# An antibody Fv against a Klebsiella Rpn family protein

Target sequence: DDELRASHSDILYSLQTQAGEGYIYLLIEHQSSADRHMAFRLMRYAIAAMQRHLDKGHTQLPLVIPLLFYHGRVSPWPYPMCWLAGFADPDIARRIYGEDFPLINITSTP

Starting Fv: VH: EVQLQESGPSLVKPSQTLSLTCSVTGDSITFDFRSWIRKFPGNKLEYMGYILLGIITNYHPSLKSRISITRDTSKNQHYLQLSSVTTEDTATYYCANHLVPYWGEGTLVTVSA VL: DIVLTQSPATLSVTPGDSVSLSCRASQSVKIFFHWYQQKSHESPRLLIKYATTLDSGIPSRFSGSGSGTDFTLSINSVETEDFGMYFCQQSDIESSTFGGGTKLEIK

Here is the predicted structure of the unmutated complex.
Amino acid sequence: DDELRASHSDILYSLQTQAGEGYIYLLIEHQSSADRHMAFRLMRYAIAAMQRHLDKGHTQLPLVIPLLFYHGRVSPWPYPMCWLAGFADPDIARRIYGEDFPLINITSTP
Amino acid sequence: EVQLQESGPSLVKPSQTLSLTCSVTGDSITFDFRSWIRKFPGNKLEYMGYILLGIITNYHPSLKSRISITRDTSKNQHYLQLSSVTTEDTATYYCANHLVPYWGEGTLVTVSA
Amino acid sequence: DIVLTQSPATLSVTPGDSVSLSCRASQSVKIFFHWYQQKSHESPRLLIKYATTLDSGIPSRFSGSGSGTDFTLSINSVETEDFGMYFCQQSDIESSTFGGGTKLEIK
Repeated sequence: DDELRASHSDILYSLQTQAGEGYIYLLIEHQSSADRHMAFRLMRYAIAAMQRHLDKGHTQLPLVIPLLFYHGRVSPWPYPMCWLAGFADPDIARRIYGEDFPLINITSTP
Repeated sequence: EVQLQESGPSLVKPSQTLSLTCSVTGDSITFDFRSWIRKFPGNKLEYMGYILLGIITNYHPSLKSRISITRDTSKNQHYLQLSSVTTEDTATYYCANHLVPYWGEGTLVTVSA
Repeated sequence: DIVLTQSPATLSVTPGDSVSLSCRASQSVKIFFHWYQQKSHESPRLLIKYATTLDSGIPSRFSGSGSGTDFTLSINSVETEDFGMYFCQQSDIESSTFGGGTKLEIK
């Protein structure tokens, strides 16, 4: 029963790339207003696809390419398509998420 | 406005490689699907394939062993190479975008001894 | 592999008639479904994009409808300039295919 579905549809495609198995996540969006956090939403979906790939028993994270196809009334698209631009301080966000997370190892083994 | 223009030789001999260039103006090709389509004598159309982001290719199964689609974003161009051509490859060749349905003007390529 | 079957292969009409051209897909297709007109020695001309959206500059007598597997191009009151070939196309990440065409000709 599709009567309760939101104004979008999504499809995950698997394909072979030169770097191995990857995916395209296609989001077709029909909403009359643009979501200012669409890039973050796409990032959430890409990460979910990566997790599903690992759940199948693969040992490496796959490339997942999120694509937004907007078929609504807003033109041109008014928001950044980089999810890091949605943070209050994008430069700090790039450092946090683009570098190693801290590890504080408290294991006391010889 | 976005314009697509094909260029390359109009005559190619059998067994050679057909090479065509698509020049795009009015928009960047960086994040688009760049594709090629051909129309045979008798009006049959065949979708040849695409390249996305310079690293993902998808080719028609019958052409997979002979086709290469590449691009150069600094020139805003993409390219078709079709190796080992025969007279059956005679067609009008069009460059296009895979999901946004705009085509170039087309260029006739004849394969003849 | 998605096959698009256009019918009829040829449609003979008098200017002023209203017509419908059919394109059936072997599997459900997404919104990337398009209709084109092609006259002799010309590039294909986009008429309808995304199944129902009239392209800029195309007369309003053209309209598109359908979804899933059944798509229709309608021409309300055919004009002499409308005679020629009509093609449907579907695109998906995995493939793109064309129908075999319908020739619209003067009766």

The target is an Rpn family recombination-promoting nuclease/putative transposase from the Klebsiella/Raoultella group, possibly a single domain of it. The starting antibody covers largely hydrophobic strands carrying target Y13, L15, I24, L26, I28, I65, L67 and F69. Numbering is sequential along each chain.

All structures and binding changes here are computed by a model, with nothing measured. Each mutant is compared with the parent sequence, meaning the best design so far.

## CDR-L1 and CDR-H2

The mutant combining light-chain I31→G and I93→S ranks about level with the parent sequence. I31 had covered target I28, F69 and H71, and I93 target Y13 and I24, whereas the small replacements only graze I28 and Y13. The antibody shifts, bringing heavy-chain F33 onto target Y13, I24 and L26, which may compensate.

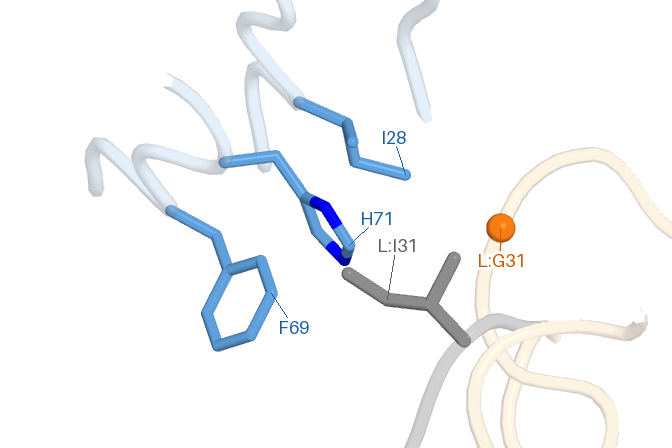
Light-chain I31→G beside target I28, F69 and H71, with the old side chain gray, the new orange and target residues blue. Here and below, any dashes link polar atoms that lie close in one sampled model; the text goes by what most predictions agree on, which may be fewer bonds.

Heavy-chain I56→F with light-chain I31→L also leaves predicted affinity essentially unchanged. The phenyl ring keeps target L15 and I65 and adds T17 and G22, while L31 moves to target I11 and L26. Covering different surface brings no net gain here.

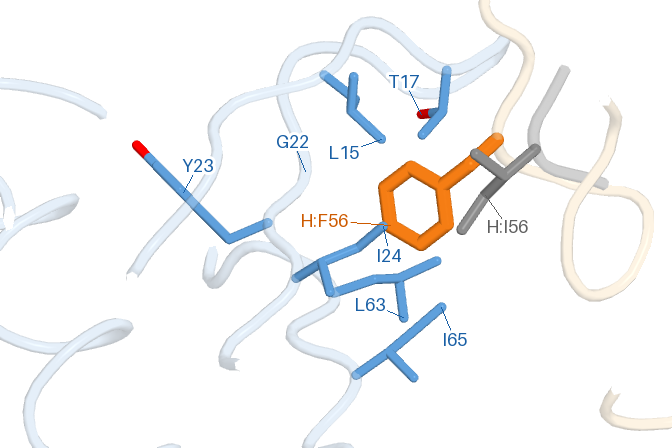
Heavy-chain I56→F near target L15, T17, G22 and I65.

Pairing heavy-chain I55→Q with light-chain I31→V makes little difference to the prediction. Glutamine rests against target Q18, where isoleucine had no stable partner, and valine keeps target I28 and F69 but loses H71. Light-chain position 31 seems tolerant, and the starting design remains the parent sequence.

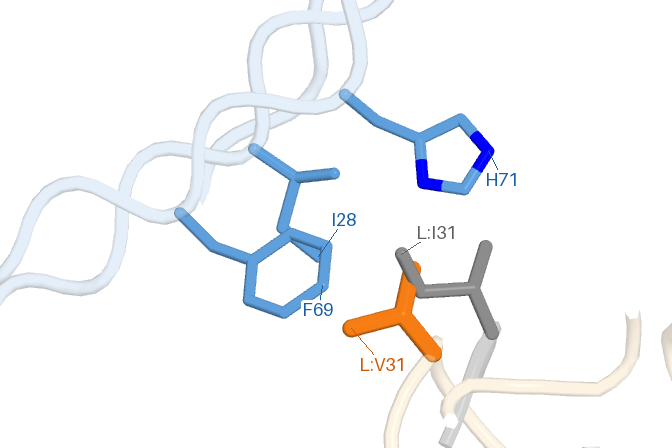
Light-chain I31→V beside target I28, F69 and H71.

Heavy-chain I56→V with light-chain Y50→L is expected to enhance affinity. Valine keeps target L15 and trades I65 for T17, while leucine preserves tyrosine's contacts with target F69 and H71. Heavy-chain I55 gains a backbone-to-backbone hydrogen bond with target Q18 and touches I65, and heavy-chain V100 reaches target F69. The smaller side chains may let neighbours settle closer. This mutant becomes the parent sequence.

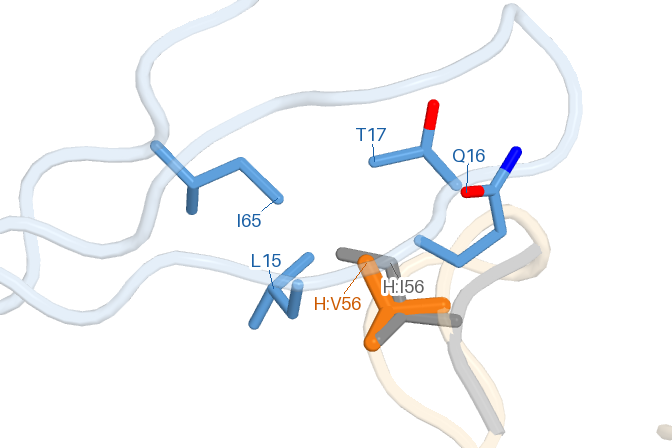
Heavy-chain I56→V near target L15, T17 and I65.

## The middle of the sheet and CDR-L3

With heavy-chain F33→Y and light-chain F32→L, the antibody ranks far worse. F33 had rested on target L67, and F32 on target L26 and F69. The model finds no reliable placement for the mutant, so its contacts cannot explain the result.

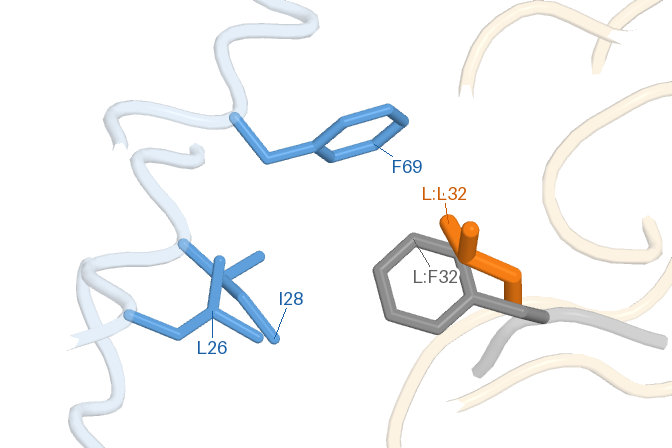
Light-chain F32→L with target L26, I28 and F69.

Heavy-chain L52→F together with light-chain E94→L comes out ahead in the prediction. F52 keeps target I65 and adds I24, while L94 keeps target Y13 and adds L15. Both extend nonpolar contact, and removing glutamate may avoid the cost of stripping water from a charge, though neither replacement is tested alone. Both join the parent sequence.

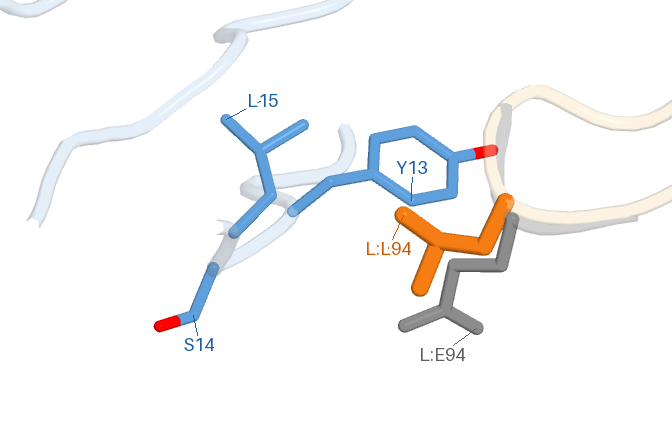
Light-chain E94→L beside target Y13, S14 and L15.

Changing those positions again, with heavy-chain F52→Y and light-chain L94→S, is expected to reduce affinity sharply. Tyrosine retains target I24 and I65, but serine loses target L15 and only brushes Y13. A hydrogen bond that light-chain K30 makes to target Y13 in the parent sequence also disappears. Lost packing and a hydroxyl among nonpolar residues could both contribute.

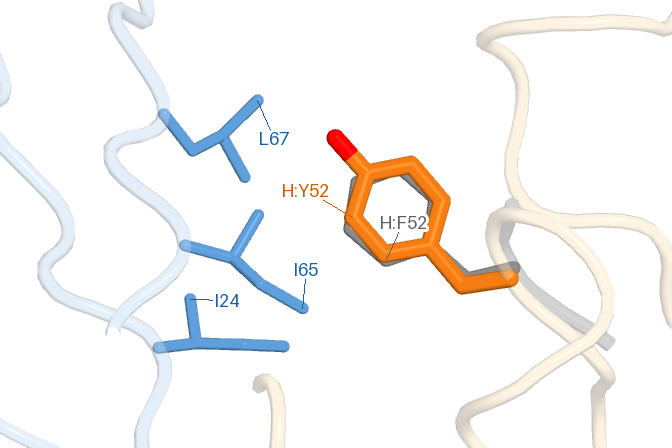
Heavy-chain F52→Y with target I24, I65 and L67.

The mutant carrying heavy-chain F33→W and light-chain F32→Y is much less likely to bind, by the model. Despite being larger, both rings cover less: W33 keeps target L67 but loses I24, and Y32 keeps target F69 but loses L26 and I28. Being aromatic is apparently not enough.

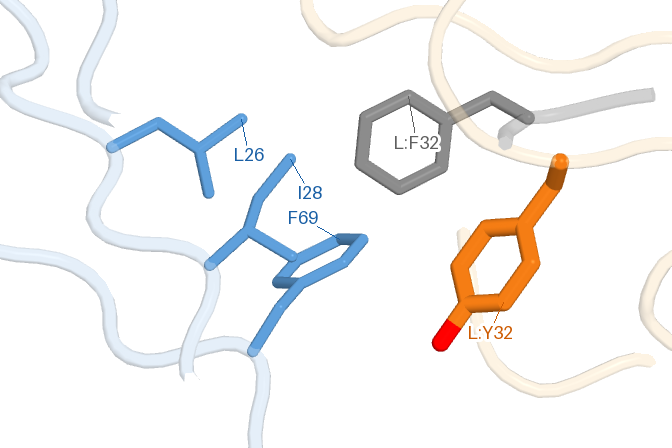
Light-chain F32→Y with target L26, I28 and F69.

Heavy-chain F52→I plus light-chain L94→Y falls far behind in the prediction. Isoleucine loses target I65 and scarcely reaches I24. Tyrosine keeps target Y13 and swaps L15 for S14, hydrogen bonding to its backbone. That bond seemingly cannot repay the lost hydrophobic contact.

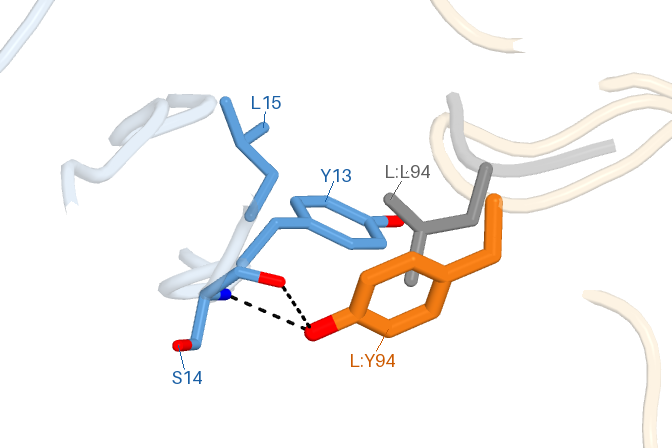
Light-chain L94→Y beside target Y13, S14 and L15.

## The CDR-H2 turn and light-chain position 32

Heavy-chain V56→M with light-chain F32→L ranks much worse. Methionine adds target I24 and I65 to valine's L15 and T17, but leucine gives up target L26 and I28, keeping only F69. F32→L has now accompanied large setbacks with different partners, which casts suspicion on it without isolating it.

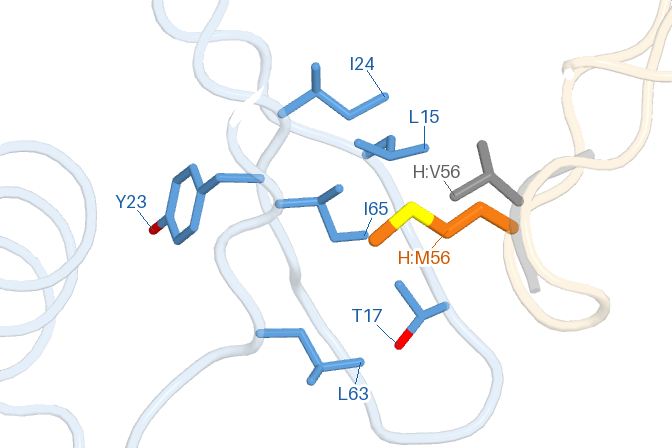
Heavy-chain V56→M near target L15, T17, I24 and I65.

Reduced affinity is expected for heavy-chain G54→T with light-chain F32→N. Threonine, like glycine, only skims target Q18. Asparagine holds target F69 but loses L26 and I28, and heavy-chain L99 and V100 slip off that same F69. The phenyl ring may help seat both chains.

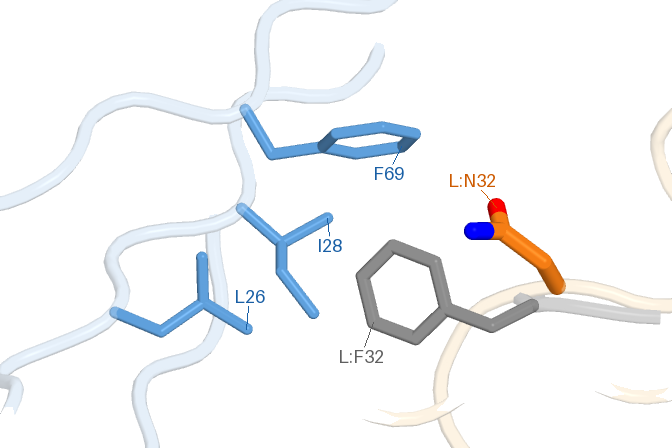
Light-chain F32→N with target L26, I28 and F69.

The heavy-chain pair G54→N and I55→L also ranks worse. Position 54 still hardly meets target Q18, and L55 keeps the backbone hydrogen bond to it but loses isoleucine's packing there. Light-chain K30 loses its bond to target Y13. Glycine's backbone freedom may suit this turn, though the contacts do not establish that.

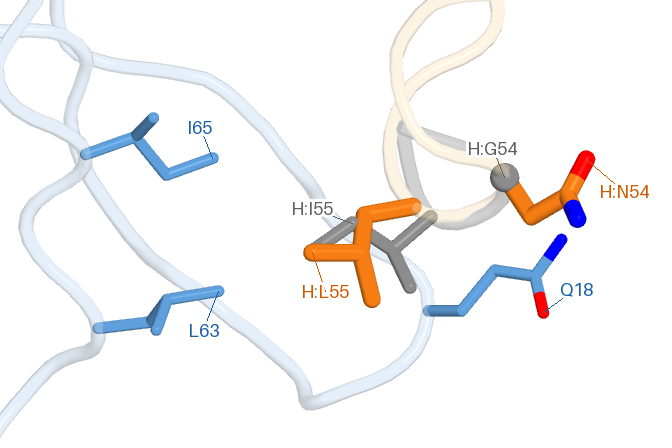
Heavy-chain I55→L and G54→N near target Q18, L63 and I65.

## Around target Y13 and F69

Light-chain D92→S with I93→S makes binding far less likely, by the model. Both original residues lie against target Y13, and D92 hydrogen bonds to it. The mutant has no dependable docked structure. The earlier tolerance of I93→S points toward D92, although that was in a different sequence and pose.

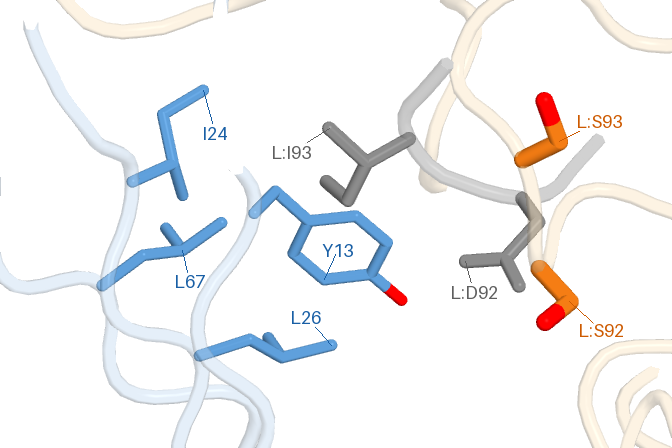
Light-chain I93→S and D92→S, overlaid on the parent sequence's pose, with target Y13, I24, L26 and L67.

Heavy-chain L99→Y with light-chain K30→N comes out behind in the prediction. Y99 stays on target F69, but heavy-chain V100 loses hold of it. Asparagine, shorter than lysine, gives up the hydrogen bond to target Y13 for glancing contact with S9, I11 and I28.

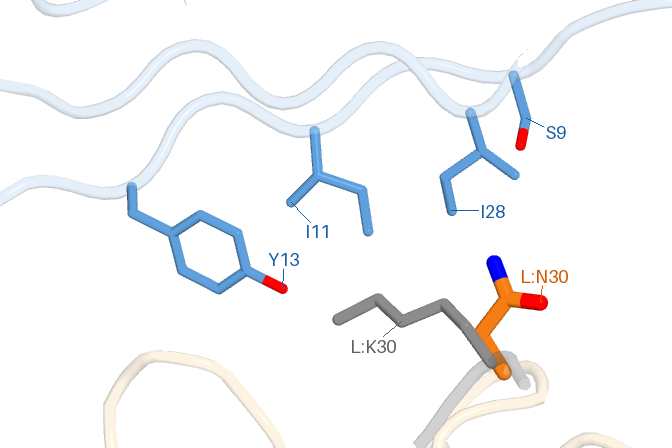
Light-chain K30→N among target S9, I11, Y13 and I28.

A large drop in affinity is expected from light-chain D92→F with I93→L. Phenylalanine leaves target Y13 for I11, and light-chain K30 loses its bond to that tyrosine too. L93 stays against target Y13 and adds a hydrogen bond through backbone, apparently too little compensation. This spot seems to favor a polar partner.

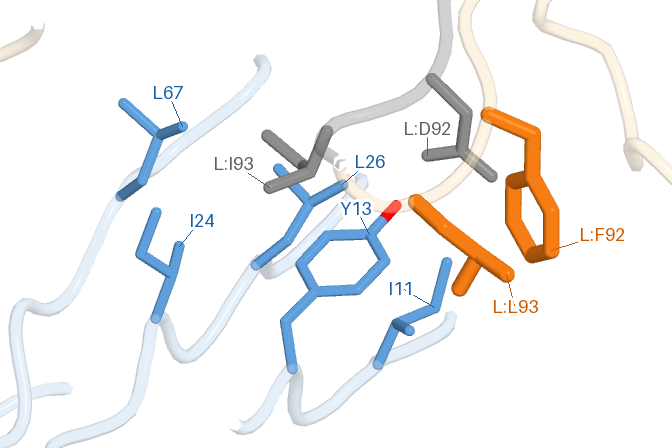
Light-chain I93→L and D92→F near target I11, Y13 and I24.

## What this target wants

The best design carries heavy-chain L52→F and I56→V with light-chain Y50→L and E94→L. It ranks far better than the start, and its predicted interface is moderately confident.

Final Fv: VH: EVQLQESGPSLVKPSQTLSLTCSVTGDSITFDFRSWIRKFPGNKLEYMGYIFLGIVTNYHPSLKSRISITRDTSKNQHYLQLSSVTTEDTATYYCANHLVPYWGEGTLVTVSA VL: DIVLTQSPATLSVTPGDSVSLSCRASQSVKIFFHWYQQKSHESPRLLIKLATTLDSGIPSRFSGSGSGTDFTLSINSVETEDFGMYFCQQSDILSSTFGGGTKLEIK

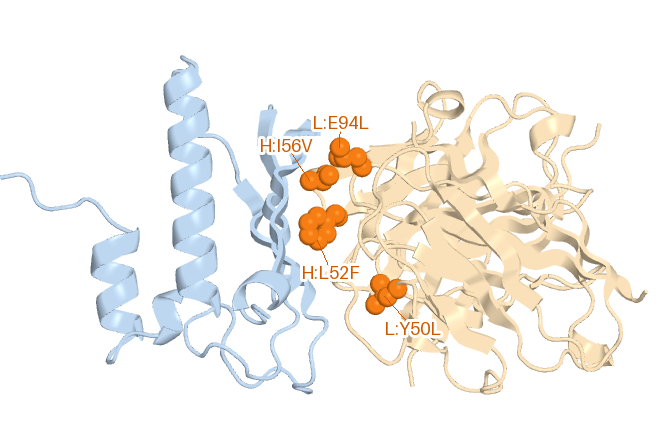
The final complex, with the target pale blue, the antibody pale orange and changed side chains as orange spheres.

Because replacements come in pairs, preferences at single positions are inferences. The predictions favor phenylalanines over the hydrophobic strands: heavy-chain F33 on target I24 and L67, heavy-chain F52 on target I24 and I65, and light-chain F32 on target L26, I28 and F69. Aliphatic residues suit the surroundings, with light-chain L94 and heavy-chain V56 at target L15, and light-chain L50 and heavy-chain L99 and V100 at target F69.

The model also favors hydrogen bonds from light-chain D92 and K30 to target Y13, and keeping heavy-chain G54 and I55 by target Q18. Light-chain position 31 appears forgiving. The predictions argue against shrinking the central phenylalanines, exchanging them for tyrosine or tryptophan, or removing the polar partners of target Y13.